Side-chain substitutions in a minibinder against a phage head completion nuclease

The target is the head completion nuclease of an uncultured Caudovirales phage, or possibly one domain of it.

Target sequence: MSHPKPRRWIPKHPEKYKGNPTNIIARSSWEIRFLNWCDNNSGIIEYSSEEVKIPYRCGTDNRIHTYYVDFLIKIENKEGSIKTYLVEVKPAQQTIPPKYPGRQTKRYITESLAFVKNQSKWKAAESYCLDRGWIFQIITEKHLFNK

Starting minibinder, 78 residues: QKVSKEAGGLVEFLVLMVEIIEENADKSNSSENAAVLYMLIKMIRIALKRYKDNPSIIKKLRKAYRRAIRLYKRFLRQ

Here is the predicted structure of the unmutated complex.
Amino acid sequence: MSHPKPRRWIPKHPEKYKGNPTNIIARSSWEIRFLNWCDNNSGIIEYSSEEVKIPYRCGTDNRIHTYYVDFLIKIENKEGSIKTYLVEVKPAQQTIPPKYPGRQTKRYITESLAFVKNQSKWKAAESYCLDRGWIFQIITEKHLFNK
Amino acid sequence: QKVSKEAGGLVEFLVLMVEIIEENADKSNSSENAAVLYMLIKMIRIALKRYKDNPSIIKKLRKAYRRAIRLYKRFLRQ
Repeated sequence: MSHPKPRRWIPKHPEKYKGNPTNIIARSSWEIRFLNWCDNNSGIIEYSSEEVKIPYRCGTDNRIHTYYVDFLIKIENKEGSIKTYLVEVKPAQQTIPPKYPGRQTKRYITESLAFVKNQSKWKAAESYCLDRGWIFQIITEKHLFNK
Repeated sequence: QKVSKEAGGLVEFLVLMVEIIEENADKSNSSENAAVLYMLIKMIRIALKRYKDNPSIIKKLRKAYRRAIRLYKRFLRQ
């Protein structure tokens, strides 16, 4: 019934954090574990939460909006190669068009608008990453929760 | 080409994430590692089904899967 309470999260290694380390909000126990992992793993040389801002033209209203990407992680492997990922966590249902239920319900309309908005955001994020040599990666709840 | 490119990028991400967990296993919290590995294992299982007709991708995914499972079992025992 209730949503998990947002919690202020504080890095032990604020020098690894790209952005303002005093205003980080975690919204789930998984996010806390992921942020702790980024902070403690030396292969993660930089990371941020909701700090990268990407302007996009939203297909629902044709206006410019700002997309705050869930995470940025910069990874260095043992050979010294560096890769930067923007990571978005999103319900799997929102990654595909909603199924039409036979009539225009409020639920179907809401889900359709969310799908269009997400597609607009993710297209902009792919371009943003391509321009920088970064990779955009989507993760769904099927990857995070099963049971 | 679009599907192949997308699969290649996902495989790179999965392999790299498993690699840095293993490389930093002694310096990281076992519970935190297990949580991230659980996510990675699920992603690999879904990808194995999605790309079953691509032998090159499947080979890389199976290798990453075995490595991730071994690490996951290690961290659950700690």

The site combines helical residues, including W30, R33 and W37, with a strand surface bearing I75, K83, Y85, Q137 and I139, bordered by loops. The binder lays its first helix across the strands and W37, and its second mainly along the target's helices. All structures are models, and effects on binding are predicted from their interfaces rather than measured.

Each mutant is made from, and compared with, the best design so far, called the template. Substituted residues always belong to the binder, and their contact partners to the target.

(1) If I20→L is tested, it is expected to bind less well than the template. Both side chains, on the first helix, rest against target W37, G43, I44 and I75. Leucine branches farther from the backbone and may fit differently, but the unchanged partners do not explain the loss.

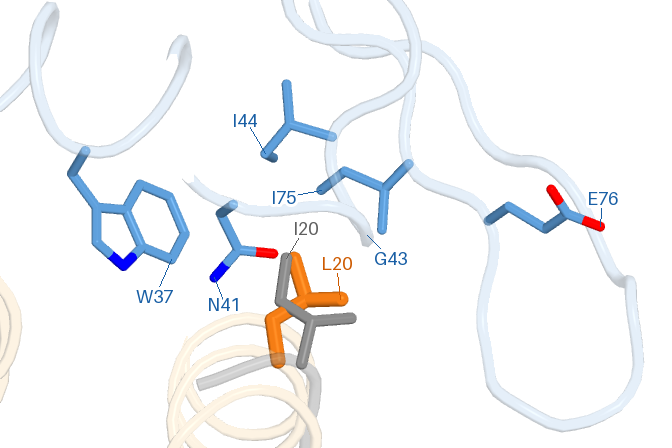
I20→L near target W37, G43, I44 and I75, with the old side chain gray, the new one orange and target residues blue. Only one of the repeated predictions is pictured each time, with dashes for its possible hydrogen bonds; the description keeps to bonds found in a majority of the models.

(2) The predicted effect of E12→F with S28→I is strongly detrimental. In the template, first-helix E12 forms a salt bridge with target K83, while S28, in a loop, has no lasting partner. Phenylalanine cannot pair with that charge, but the mutant cannot be placed reliably on the target, and neither substitution can be singled out.

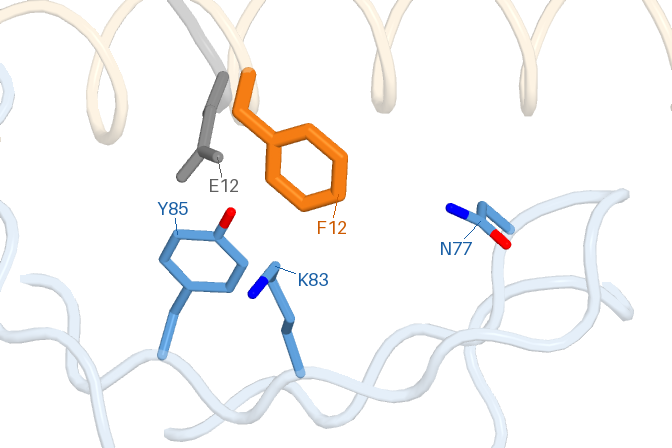
E12→F near target N77, K83 and Y85.

(3) L16→D with I46→S counts as a predicted gain in binding. On the first helix, L16 lies against target I75, K83 and Y85. Aspartate still touches I75 and Y85, and adds a salt bridge to K83 and a hydrogen bond to Y85, so its carboxylate appears to suit their polar tips. On the second helix, S46 hydrogen-bonds to target E141, where isoleucine had no regular contact. Either may contribute, and both enter the template.

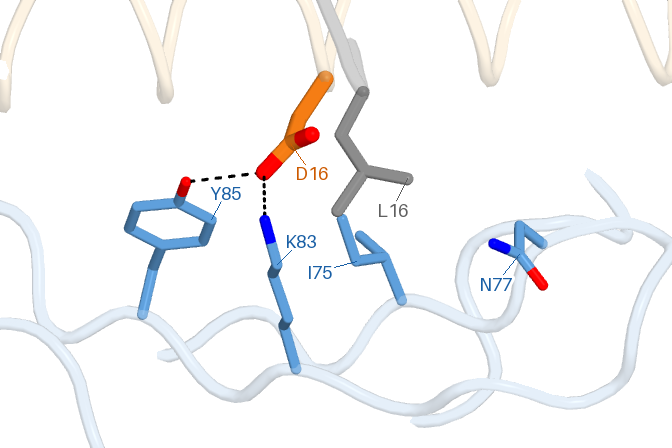
L16→D near target I75, N77, K83 and Y85.

(4) Binding is evaluated for M39→I, which is predicted to help. This second-helix position meets target W30, H143 and L144 both before and after, so the contacts alone do not account for the gain. A compact, branched side chain may fill the largely hydrophobic patch with less loss of freedom than flexible methionine. I39 is carried forward.

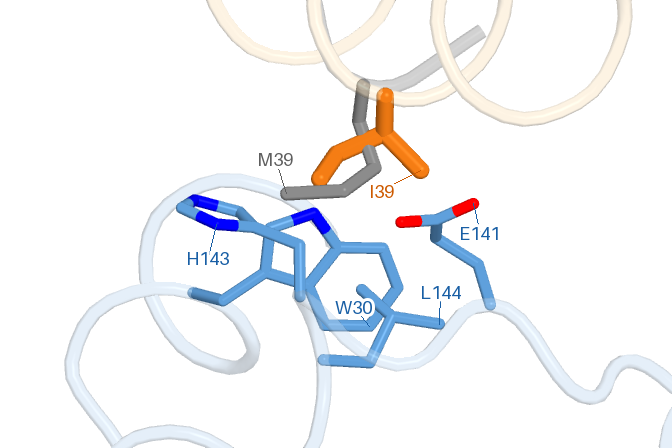
M39→I near target W30, E141, H143 and L144.

(5) A mutant carrying S31→K and E32→D should come out about level with the template in predicted binding. On the second helix, S31 has no consistent partner and K31 only grazes target R33. E32 touches target N36 and hydrogen-bonds to N40, whereas the shorter aspartate gives up N40 and lies against N36 and W37. The template is retained.

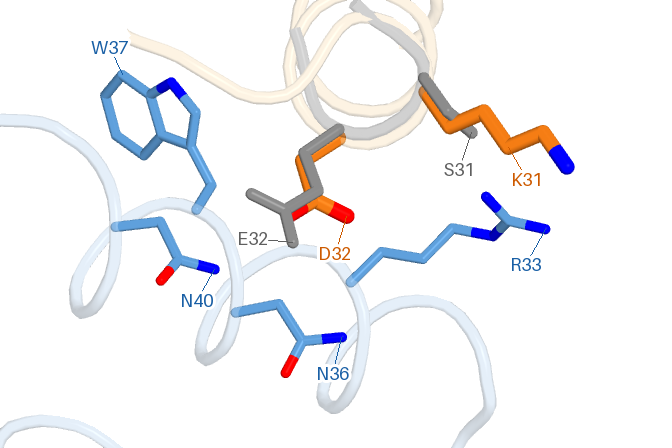
S31→K and E32→D near target R33, N36, W37 and N40.

(6) The computed effect of I21→M with E23→Y, both on the first helix, is unfavorable. Methionine keeps isoleucine's contact with target W37. Tyrosine stays against target K78 but loses glutamate's contact with N77 and its hydrogen bond to the K78 backbone. Binder N33 also loses its hydrogen bond to W37. These lost bonds are a plausible cause, though the two substitutions are not separated.

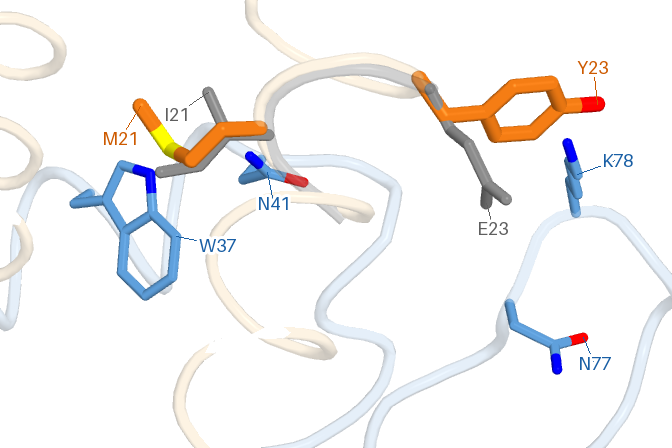
I21→M and E23→Y near target W37, N41, N77 and K78.

(7) D16→I with N24→H amounts to a predicted loss in binding. Isoleucine still meets target I75, K83 and Y85, but cannot form aspartate's salt bridge or hydrogen bond. Farther along the first helix, H24 keeps asparagine's hydrogen bond to the target G43 backbone and adds one to S42. Position 16 is thus the likelier source of the loss.

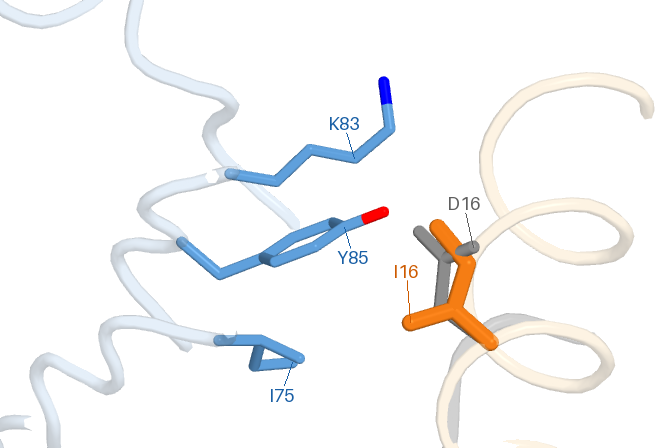
D16→I near target I75, K83 and Y85.

(8) Evaluated together, L10→D and I20→K are predicted to hurt binding severely. First-helix L10 only brushes target Q137 and I139, and aspartate only Q137. K20 keeps isoleucine's contacts with target G43 and I75, reaches W37, and hydrogen-bonds to N41 and the E76 backbone, while binder E23 loses its bond to K78. Despite the new bonds, placing charges at two hydrophobic positions may cost too much in lost hydration.

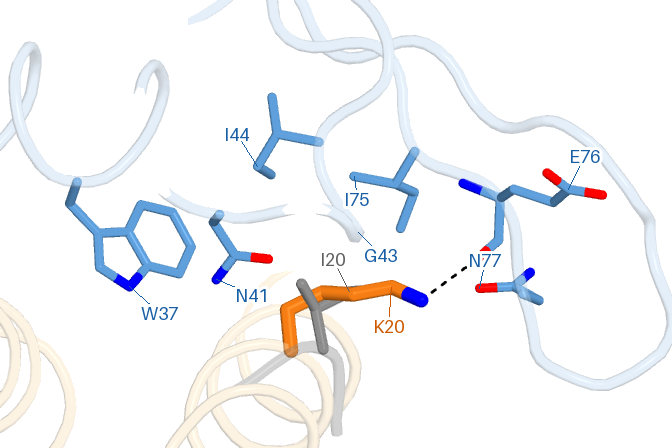
I20→K near target W37, N41, G43, I75 and E76.

(9) If D16→N and N24→K are tested together, the mutant is expected to bind far less well than the template. N16 keeps the hydrogen bond to target Y85 but loses the K83 salt bridge and the packing around it. K24 touches target S42 and G43 without asparagine's bond to the G43 backbone, and binder E32 releases target N40. The result is consistent with a preference for charge at position 16, although K24 may share the cost.

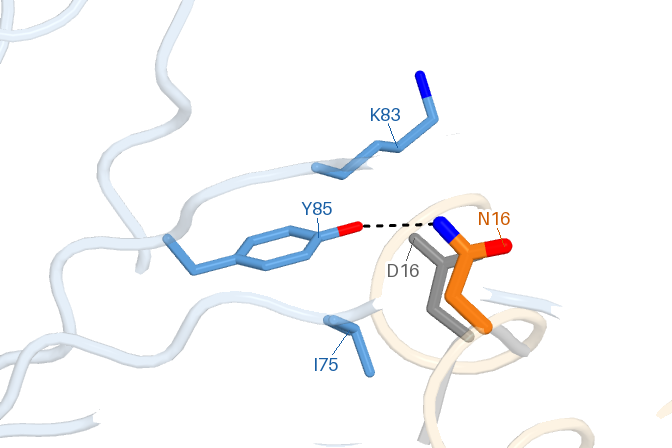
D16→N near target I75, K83 and Y85.

(10) The effect of E12→Y with K42→R on modelled binding is roughly neutral. Tyrosine abandons the salt bridge to target K83 and only skims Y85. On the second helix, arginine keeps lysine's contacts with target E141 and H143 and adds a salt bridge to E141. One ion pair may compensate for the other, or both may matter little. Neither substitution is kept.

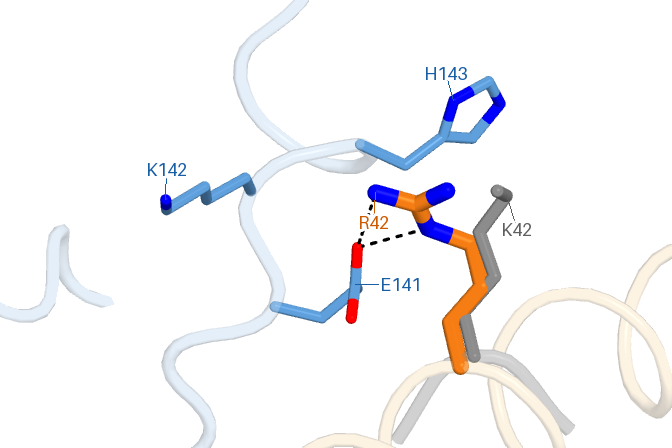
K42→R near target E141, K142 and H143.

(11) I20→L, now made in the current template, counts as about neutral for predicted binding. Isoleucine here touches target G43 and I75, and leucine adds W37 and I44 without evident benefit. The same substitution was unfavorable in the starting design, so its effect seems to depend on the surrounding interface. I20 stays.

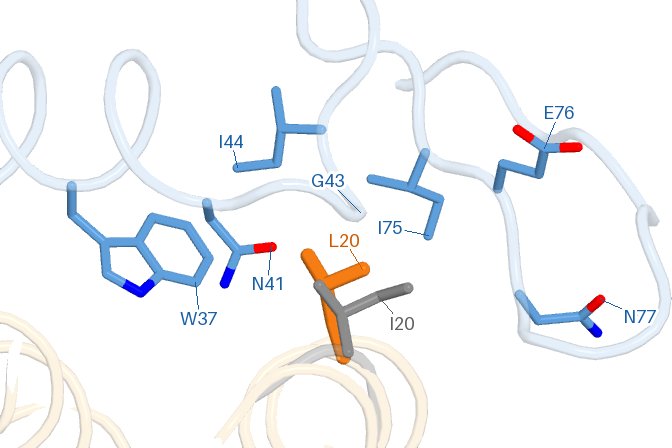
I20→L near target W37, G43, I44 and I75.

(12) Binding is evaluated for N24→Q with K42→H, a pair predicted neither to help nor to hurt appreciably. Glutamine loses the hydrogen bond to the target G43 backbone and lies against N41 and S42. Histidine keeps target H143 but not E141. Both lost contacts appear dispensable, and the template is unchanged.

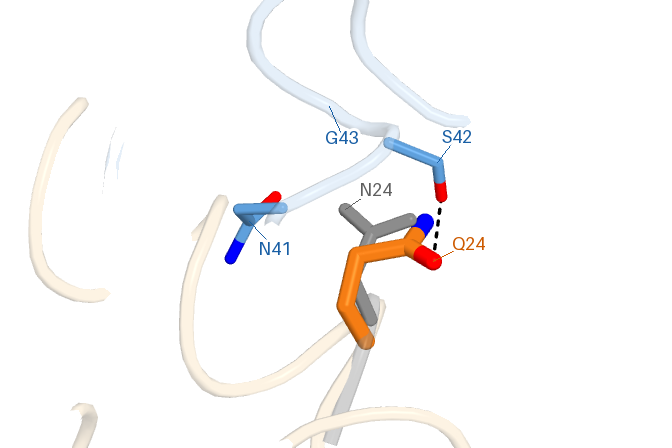
N24→Q near target N41, S42 and G43.

(13) Tested alone, E32→D should bind about as well as the template, according to the prediction. Aspartate exchanges glutamate's contacts with target N36 and N40 for a salt bridge with R33 and contact with W37, and binder S31 gains hydrogen bonds to R33. The two acids seem to find different partners of similar worth, and E32 remains.

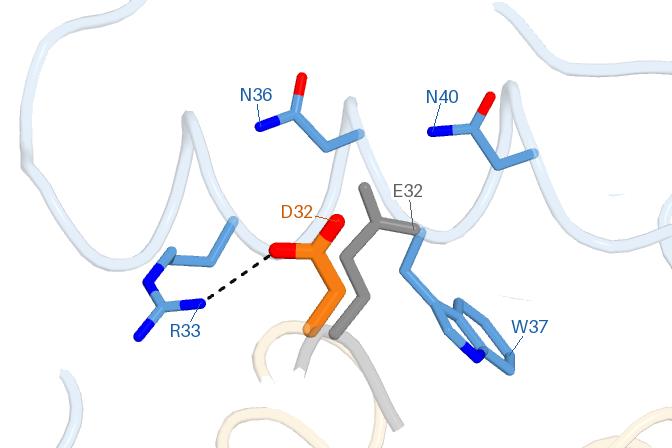
E32→D near target R33, N36, W37 and N40.

(14) The predicted effect of E12→D with I21→R is heavily detrimental. The template's salt bridge from E12 to target K83 and its packing of I21 on target W37 cannot be followed into the mutant, which has no dependable bound model. Aspartate keeps the charge with less reach, whereas arginine puts a bulky cation in a hydrophobic position. The latter is more disruptive chemically, but its role is not isolated.

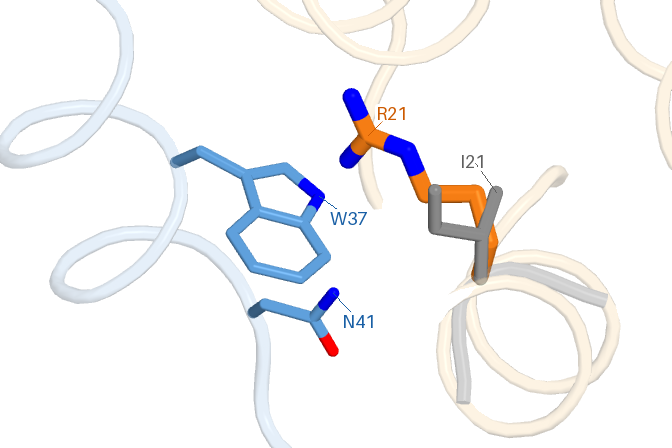
I21→R near target W37 and N41.

(15) S31→K alone rates as essentially neutral for computed binding. Neither serine nor lysine holds a contact with the target, so the side chain probably faces solvent. This agrees with the neutral result for its combination with E32→D, and S31 is retained.

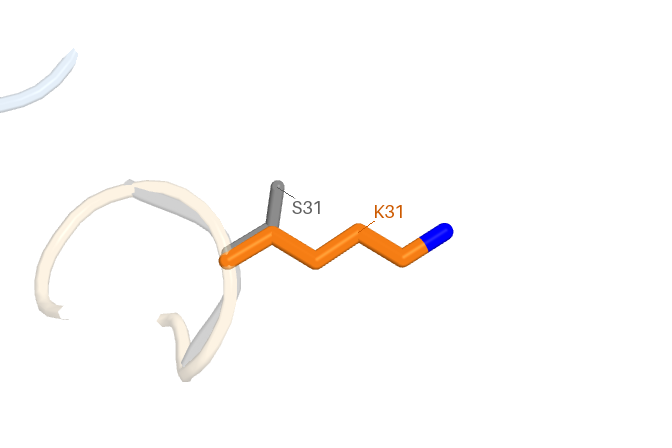
S31→K, with no target residue near enough to be drawn.

(16) On evaluation, L10→Q with E12→Q is predicted to weaken binding. Q10 loses leucine's faint contact with target I139 and just reaches Q137. Q12, being uncharged, only grazes target K83 and Y85. Loss of the salt bridge is a plausible cause, but the mutant with Y12 tolerated it, and both mutants that make position 10 polar fare poorly, so leucine may matter as well.

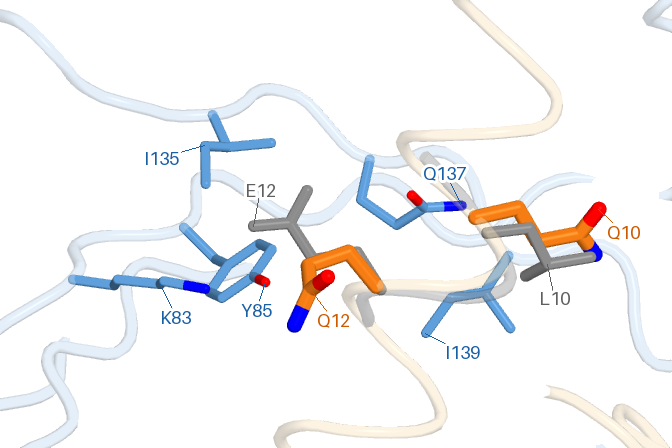
L10→Q and E12→Q near target K83, Y85, I135, Q137 and I139.

(17) If G9→Q and M17→L are tested together, the mutant is expected to bind better than the template. On the first helix, G9 hardly reaches target Q137, whereas glutamine lies against I135 and hydrogen-bonds to Q137 and the F136 backbone. L17 trades methionine's packing on target I75 for light contact with W37 and I73. The new bonds along the strand, and glutamine's greater helix propensity, suggest that Q9 contributes, though it is not tested alone. Both substitutions join the template.

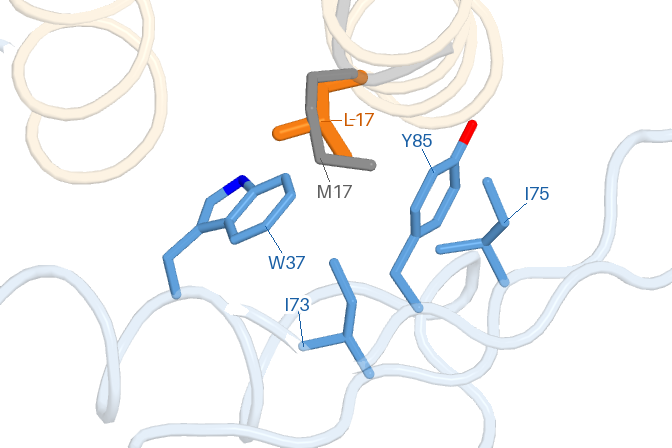
M17→L near target W37, I73, I75 and Y85.

(18) The effect of N24→M with N33→I on predicted binding is sharply unfavorable. In the template, N24 rests on target S42, and second-helix N33 hydrogen-bonds to target W37. Isoleucine cannot make that bond, and methionine brings a nonpolar chain to a polar loop. No convincing complex is obtained, so either explanation remains an inference.

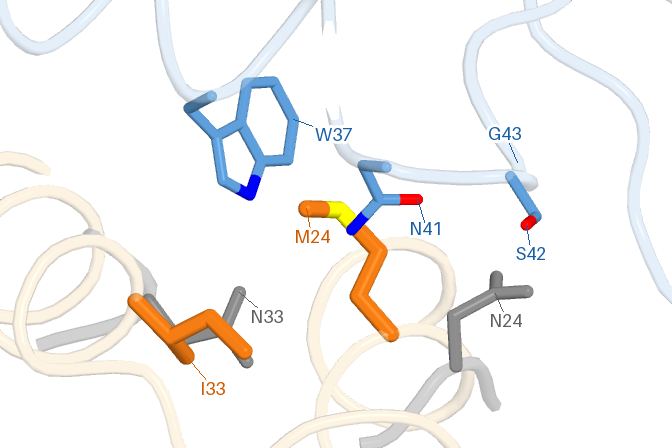
N24→M and N33→I, laid onto the template's pose, near target W37, N41, S42 and G43.

The best design is mutant 17, which carries G9→Q, L16→D, M17→L, M39→I and I46→S. It is predicted to bind far better than the starting design, and its interface is modelled with confidence.

Final sequence: QKVSKEAGQLVEFLVDLVEIIEENADKSNSSENAAVLYILIKMIRSALKRYKDNPSIIKKLRKAYRRAIRLYKRFLRQ

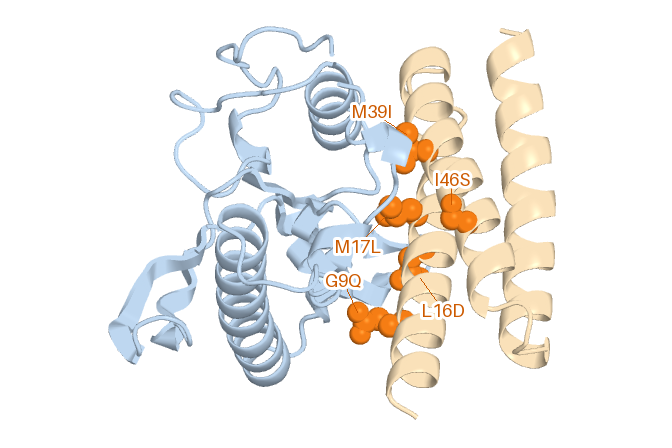
The final complex, with the target pale blue, the binder pale orange and side chains that differ from the start as orange spheres.

Along the target's strands, the predictions favor polar groups matched to specific partners: an aspartate at binder position 16 for K83 and Y85, a glutamate at 12 beside K83, and a glutamine at 9 for Q137 and the F136 backbone. A glutamate at 23 engages the target's K78 loop, and an asparagine at 33 bonds to W37. Most of these preferences rest on paired substitutions.

The clearest single preference is for isoleucine over methionine at binder position 39, against target W30 and L144. The other hydrophobic contacts in the model come from binder I20 on target I75, I21 and V36 on W37, and F13 and M43 around I139, although F13, V36 and M43 are never varied. Binder positions 31, 32 and 42 tolerate the polar replacements tried, and position 24 accepts glutamine.

The predictions argue against removing the charge at 16, introducing charge at 20 or 21, making 10 polar, or making 24 and 33 hydrophobic together. They also give no reason to add contacts for their own sake, since extra packing or hydrogen bonds accompany neutral and unfavorable mutants as well as favorable ones.